# Substitutions in a nanobody against BamE

The target was outer membrane protein assembly factor BamE from Hahella: MTKTKAFLLSLSLAFSALQAHAHPNHDRLQSIPEETAQDRGDFVMKKMVGAKRLDASWTHAERVETLYMDKGEEHLWRVSYKNSSAADAVKQTFFIFLDDNGNYVTSNYTGQP

The starting nanobody, numbered sequentially along its chain: QVKLEESGGGLVQAGGSLRLSCAASERIFGFNLVAWFRQAPGAEREFVAVINLNSGSTYYADSVKGRFTISRDNAKVTVYLQMNNLKREDTAVYFCAVSVFPDLTVGEEEYAYWGQGTQVTVSS

Structure prediction before any mutation:
Amino acid sequence: MTKTKAFLLSLSLAFSALQAHAHPNHDRLQSIPEETAQDRGDFVMKKMVGAKRLDASWTHAERVETLYMDKGEEHLWRVSYKNSSAADAVKQTFFIFLDDNGNYVTSNYTGQP
Amino acid sequence: QVKLEESGGGLVQAGGSLRLSCAASERIFGFNLVAWFRQAPGAEREFVAVINLNSGSTYYADSVKGRFTISRDNAKVTVYLQMNNLKREDTAVYFCAVSVFPDLTVGEEEYAYWGQGTQVTVSS
């Protein structure tokens, strides 16, 4: 499983640059495994807290949803995290968006890229 | 785990040139930025240059603008620092580092993994 994940990621990195320009194709099922998107989301969350882009209460946030979004020519993973300890009720769910290679693209509290 | 390996350091006369390389032990999957920092003896580590691996956008510290050039080799996932017209003030250990964030940032706290460093010594 780990080696299969690594192989897919290597192939997707080089190949995805060409396909993103010429032929985005959602029929390929997905660019990286869902487990990889979850691992990358968790890693990005740690870096968000470490860089003080999120406060320390987000250290214990629970991953609550992983969704592959097909929006025309662009495909994104959305990985969602819940922090019931956040003081602002509209900021209790945080969304990480990753590209087909698992690279961080953007994040927000709305769930809209 | 991602390991970063710097190479190309050494002793060079003032006015000379060196090219540093930053290579990952495996592909730098999931990172947007590669940066160079440096630390002279007794000083705090300081930002030198950064490149976004996807866009190719760059940013340089004022002290190295016009003398240093950061570049990438996407095929090998290697980032280079071409250092020209070296001065004694450039003597330092040079570190490469990677960040998950795409905005060109200079803060050390924004960088997730660091190499062990390569010594650059500029003599008179």
């Amino acid at each position: 499983m780990t080696k299969t994940k690594a192989f897919l990621l290597s192939l997707s990195l080089a190949f995805s640059a060409l396909q993103a320009h010429a032929h985005p194709n959602h029929d390929r099922l997905q660019s990286i495994p869902e487990e990889t998107a979850q691992d990358r989301g968790d890693f990005v969350m740690k870096k968000m807290v470490g860089a003080k882009r999120l406060d320390a209460s987000w250290t214990h946030a629970e991953r609550v949803e992983t969704l592959y979004m097909d929006k025309g020519e662009e495909h994104l993973w959305r990985v969602s995290y819940k922090n019931s300890s956040a003081a602002d009720a509209v900021k209790q769910t945080f969304f990480i968006f990753l590209d087909d290679n698992g690279n961080y693209v953007t994040s927000n509290y709305t769930g809209q890229p | 785990q991602v390991k970063l390996e710097e190479s190309g350091g050494g002793l060079v006369q003032a006015g000379g040139s060196l090219r540093l390389s930053c290579a990952a032990s495996e592909r730098i999957f999931g990172f947007n930025l590669v940066a160079w920092f440096r630390q002279a003896p007794g000083a705090e580590r300081e930002f030198v240059a950064v490149i976004n691996l996807n866009s190719g956008s760059t940013y340089y510290a004022d002290s190295v603008k016009g003398r240093f050039t950061i570049s990438r080799d996407n095929a090998k996932v290697t980032v280079y620092l071409q250092m020209n017209n070296l001065k004694r003030e450039d003597t330092a250990v040079y570190f490469c580092a990677v960040s998950v964030f795409p905005d060109l940032t200079v803060g050390e706290e924004e960088y997730a993994y660091w190499g062990q460093g390569t010594q650059v010594t500029v003599s008179s």

All structures and binding effects here were computed, and confirming them would take experiments.

## G30F

G30F left predicted binding about the same. In the binder's CDR1 loop, G30 had hydrogen-bonded through its backbone to target R40 and N103. Phenylalanine instead lay against target R40, G102 and N103 in a shifted pose, apparently an even trade. The starting design remained the incumbent.

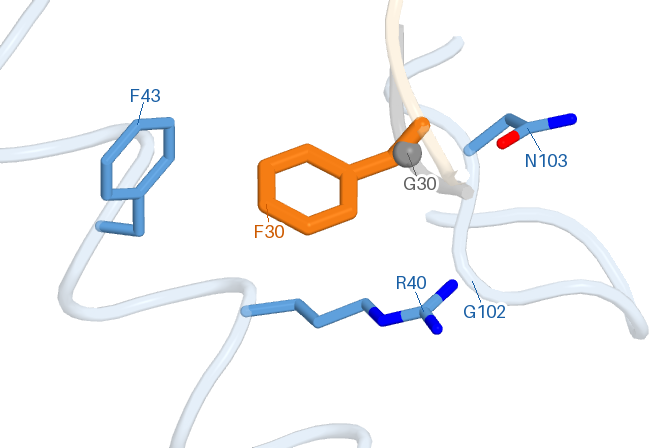
G30F beside target R40, F43, G102 and N103, with the old side chain gray, the new one orange and target residues blue. Dashes in these pictures mark polar contacts in a single prediction; the text goes by what most predictions agree on, which may be fewer bonds.

## F29L and F101D

This pair was predicted to bind far more weakly and was dropped. Binder F29 in CDR1 had touched target R40 and N101, while F101 in CDR3 had nestled among target K47, M48, A51, R53 and Y104. The variant could not be placed reliably. Aspartate seems ill suited to that largely nonpolar packing, though this design did not separate the substitutions.

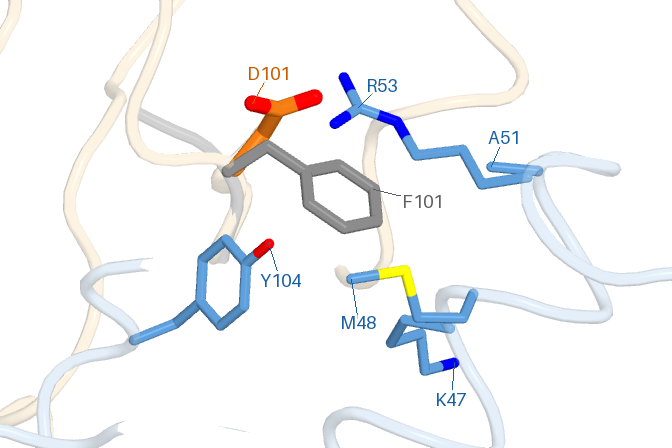
F101D overlaid on the earlier pose, among target K47, M48, A51, R53 and Y104.

## F31Q and A112S

Together, F31Q and A112S greatly underperformed the incumbent in silico. Binder F31 in CDR1 had rested on target F43, and A112 in CDR3 on target K47. Both replacements were more polar, which may explain why no dependable pose emerged.

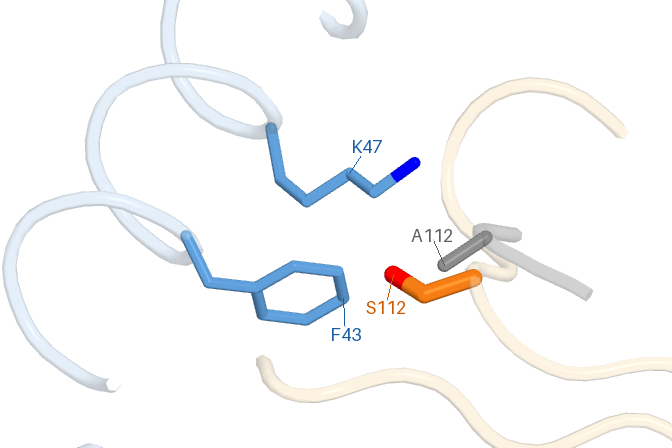
A112S near target F43 and K47.

## F31V

F31V alone made a much poorer predicted binder, with no trustworthy placement. Valine is hydrophobic but short and branched, so the contact with target F43 probably depended on phenylalanine's reach or flat ring.

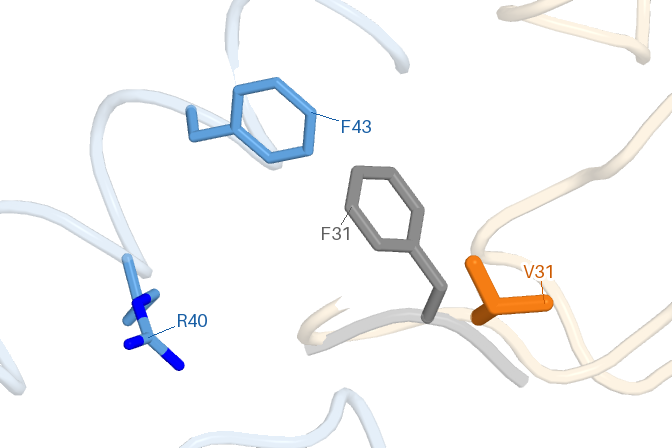
F31V near target R40 and F43.

## N54R

With N54R, the nanobody was predicted to bind more tightly. Asparagine at this CDR2 position had only grazed target N103, whereas arginine formed a hydrogen bond with it, plausibly thanks to its longer reach. This design became the incumbent.

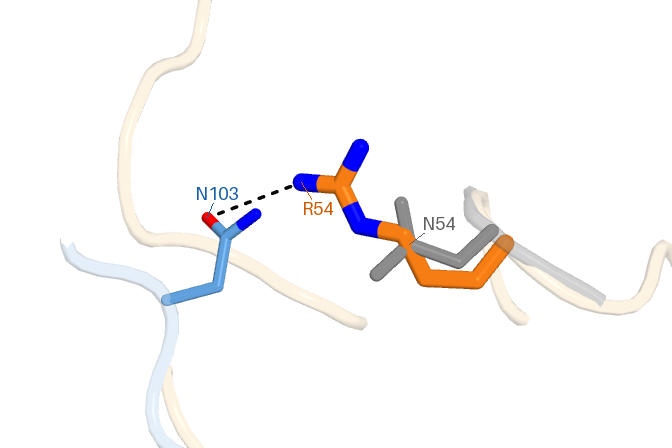
N54R beside target N103.

## F31L

By the model, F31L was far less likely to bind than the new incumbent, and its pose was uncertain. Leucine is larger than valine yet also failed to replace phenylalanine against target F43, suggesting that aromatic shape mattered.

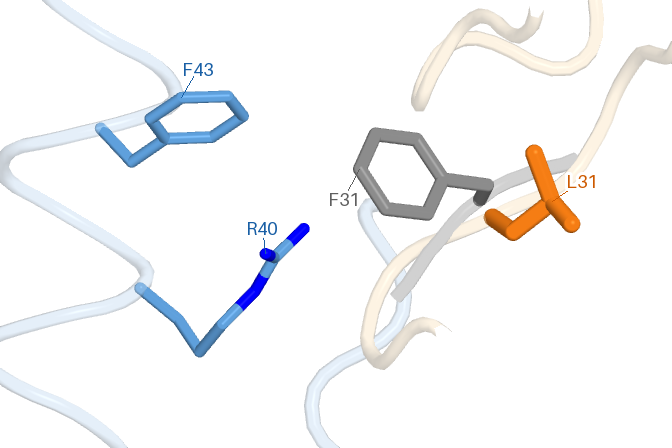
F31L overlaid on the earlier pose, near target R40 and F43.

## R54G

R54G underperformed heavily in silico. It removed the side chain that bonded to target N103 and left no reliable pose. The original asparagine had managed with little contact, so the lost bond seems an incomplete explanation, and glycine may also have loosened CDR2.

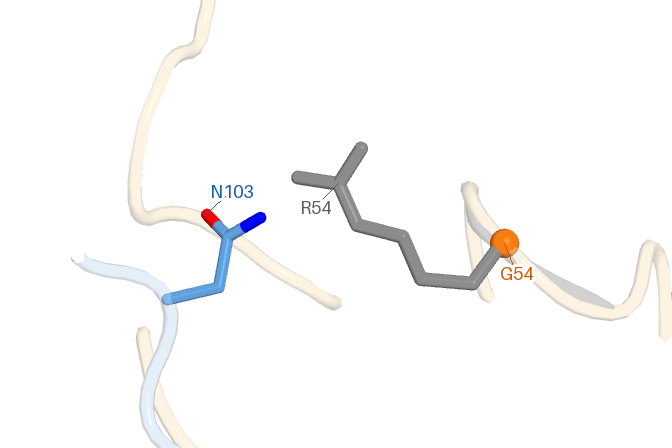
R54G overlaid on the earlier pose, beside target N103.

## F31L and V100I

This combination was a far poorer predicted binder. In CDR3, isoleucine kept valine's contacts with target F43 and K47 and added V44, but binder L31 made no lasting contact. The hydrogen bonds from binder N32 to the target Y104 backbone and from binder R54 to target N103 disappeared, as did binder F101's contact with target A51. F31L had been damaging alone, so V100I was not necessarily at fault.

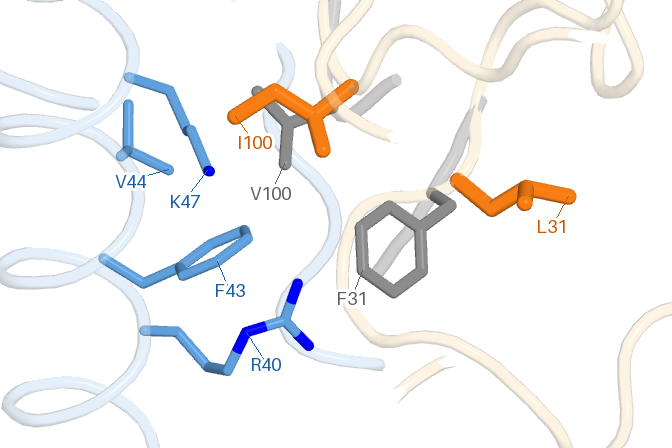
V100I and F31L with target R40, F43, V44 and K47.

## G30Q and E110G

Predicted binding fell sharply with G30Q and E110G. Binder G30 had made backbone hydrogen bonds to target R40 and N103, and E110 in CDR3 a salt bridge with target R53. Glycine could not supply that charge pairing, but without a credible pose the cause stayed unclear.

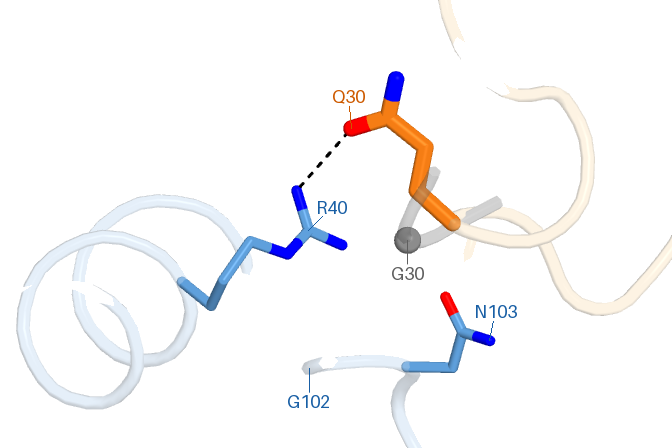
G30Q near target R40, G102 and N103.

## G30Q

On its own, G30Q was predicted to bind more weakly than the incumbent. Its backbone still bonded to target R40 but no longer to N103, which also lost its bond to binder R54 while gaining one to the binder F29 backbone. The milder decline suggested that E110G had added to the previous loss.

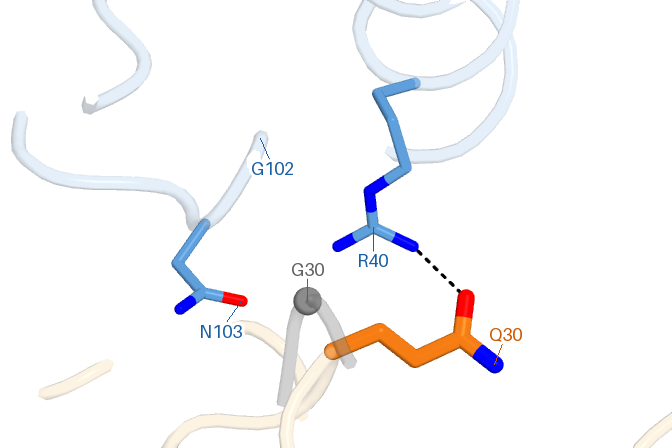
G30Q with target R40, G102 and N103.

## V100T and D103T

These CDR3 substitutions made binding much less likely, by the model, and left the pose unresolved. V100T put a hydroxyl where valine had met target F43 and K47, while D103T removed the charge behind a salt bridge to target R53. Either could have been costly.

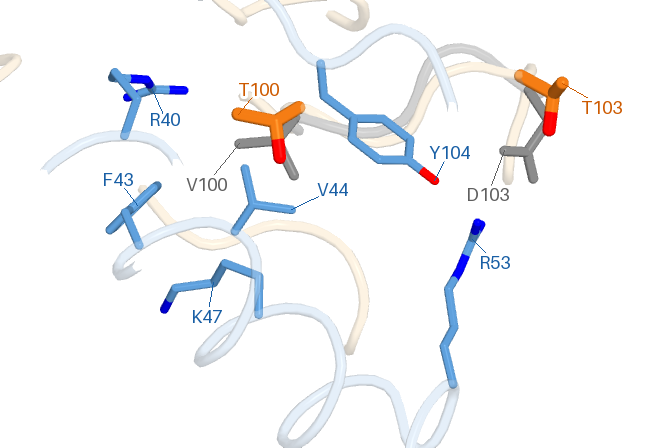
V100T and D103T overlaid on the earlier pose, with target R40, F43, V44, K47, R53 and Y104.

## D103W

D103W gave a much poorer predicted binder that could not be positioned with confidence. A bulky neutral ring replaced the small acid paired with target R53, so lost charge, crowding or both may have been responsible.

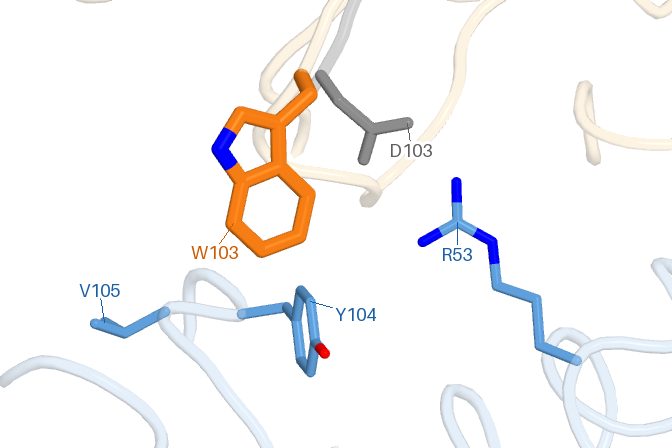
D103W overlaid on the earlier pose, near target R53, Y104 and V105.

## G30F and E110Q

G30F with E110Q outperformed the incumbent in silico. Binder F30 leaned against target R40 and kept a backbone hydrogen bond to target N103, which gained another from the binder F29 backbone. Binder Q110 exchanged the salt bridge for hydrogen bonds to target R53 and the target A51 backbone.

Glutamine's amide can both donate and accept hydrogen bonds, which may suit that spot. However, G30F had been neutral only before N54R was present, so neither substitution could take sole credit. Both joined N54R in the new incumbent.

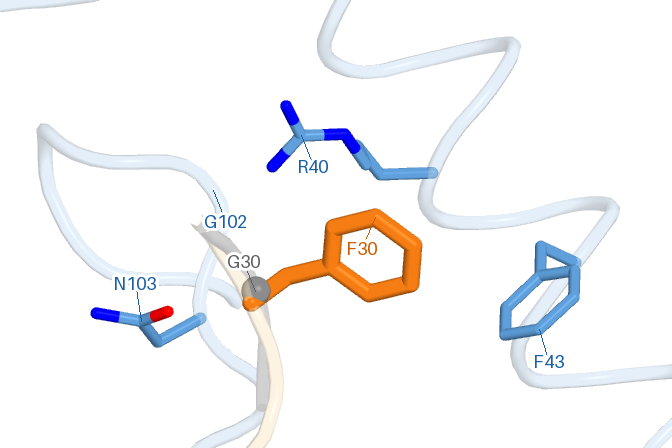
G30F beside target R40, F43, G102 and N103.

## Y113K

Y113K was about as likely to bind as the incumbent, by the model, and was not kept. The CDR3 tyrosine had touched target F43, whereas lysine found no consistent partner, suggesting that this contact was dispensable.

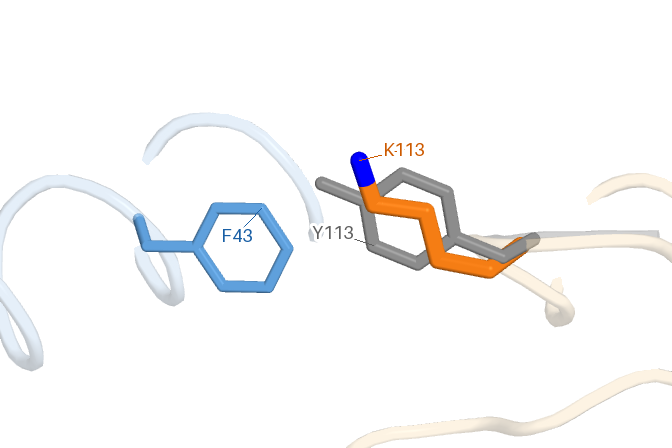
Y113K near target F43.

## F101D

F101D by itself was predicted to bind far more weakly, with no convincing pose. A short, charged side chain probably could not replace the ring's broad packing against target K47, M48, A51, R53 and Y104. This substitution could have accounted for the earlier loss alongside F29L.

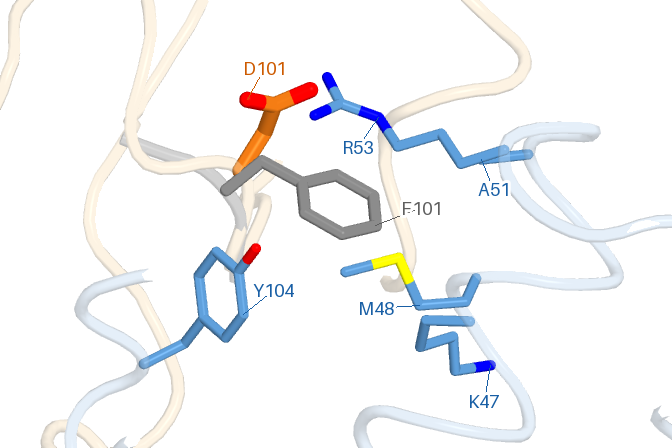
F101D overlaid on the earlier pose, among target K47, M48, A51, R53 and Y104.

## R54S and F101Y

This design underperformed by a wide margin in silico and had no reliable placement. In the incumbent, binder R54 now only brushed target N103, while F101 kept its broad contacts. Tyrosine's hydroxyl may have fitted poorly near target M48 and A51, but shortening residue 54 could also have hurt.

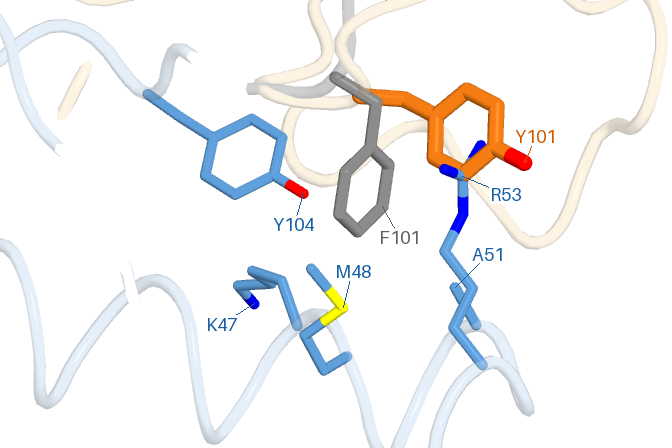
F101Y overlaid on the earlier pose, among target K47, M48, A51, R53 and Y104.

## F31M and N32S

F31M with N32S produced a far poorer predicted binder. Neither new CDR1 residue held a stable contact, so the ring against target F43 and the hydrogen bond to the target Y104 backbone were both gone. Binder F29 also lost its backbone bond to target N103, and a new contact between binder Y113 and target K47 evidently did not compensate.

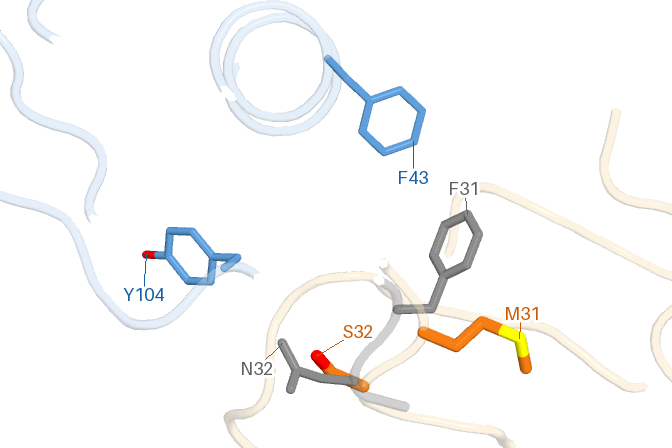
F31M and N32S with target F43 and Y104.

## F30Y and F101L

The model rated this pair much less likely to bind and could not settle on a pose. F30Y added a hydroxyl to the ring against target R40, and F101L removed the ring among target M48, Y104 and their neighbors. The second seems the more disruptive change, but neither was tested alone.

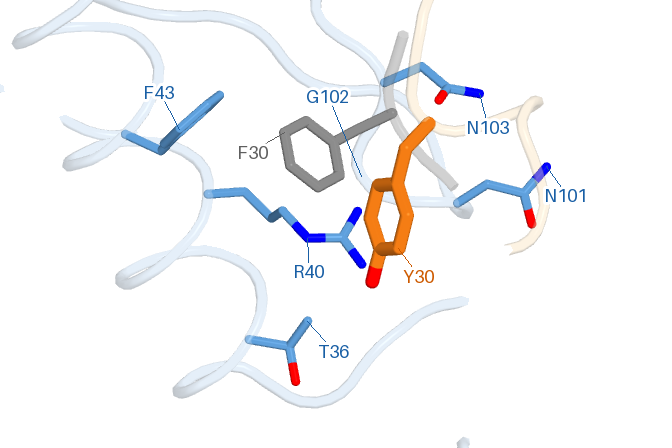
F30Y overlaid on the earlier pose, near target T36, R40, F43, N101, G102 and N103.

## The design with G30F, N54R and E110Q

The best design carried G30F, N54R and E110Q. It far outperformed the starting nanobody in silico, although confidence in its predicted interface was only moderate.

Its sequence was: QVKLEESGGGLVQAGGSLRLSCAASERIFFFNLVAWFRQAPGAEREFVAVINLRSGSTYYADSVKGRFTISRDNAKVTVYLQMNNLKREDTAVYFCAVSVFPDLTVGEEQYAYWGQGTQVTVSS

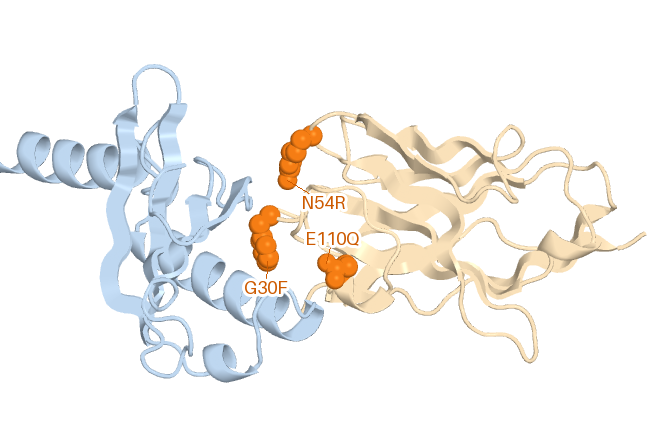
The final complex, with the target pale blue, the binder pale orange and side chains that differ from the start as orange spheres.

## What BamE wants from a binder

The predictions favor phenylalanine at binder position 31, against target F43, and at 101, among target K47, M48, A51, R53 and Y104. Every design that replaced either fared far worse. Around these rings, they favor arginine at binder position 54 near target N103, and aspartate at binder position 103 paired with target R53. They also favor binder F30 against target R40 in combination with Q110 bonding to target A51 and R53.

Binder N32 and V100 seem worth keeping for their hydrogen bond and nonpolar packing, respectively, though neither was changed alone, while position 113 tolerated lysine. The binder changes to avoid, by the model, are aliphatic side chains at 31, aspartate at 101, glycine at 54, tryptophan at 103, glutamine at 30 and probably glycine at 110.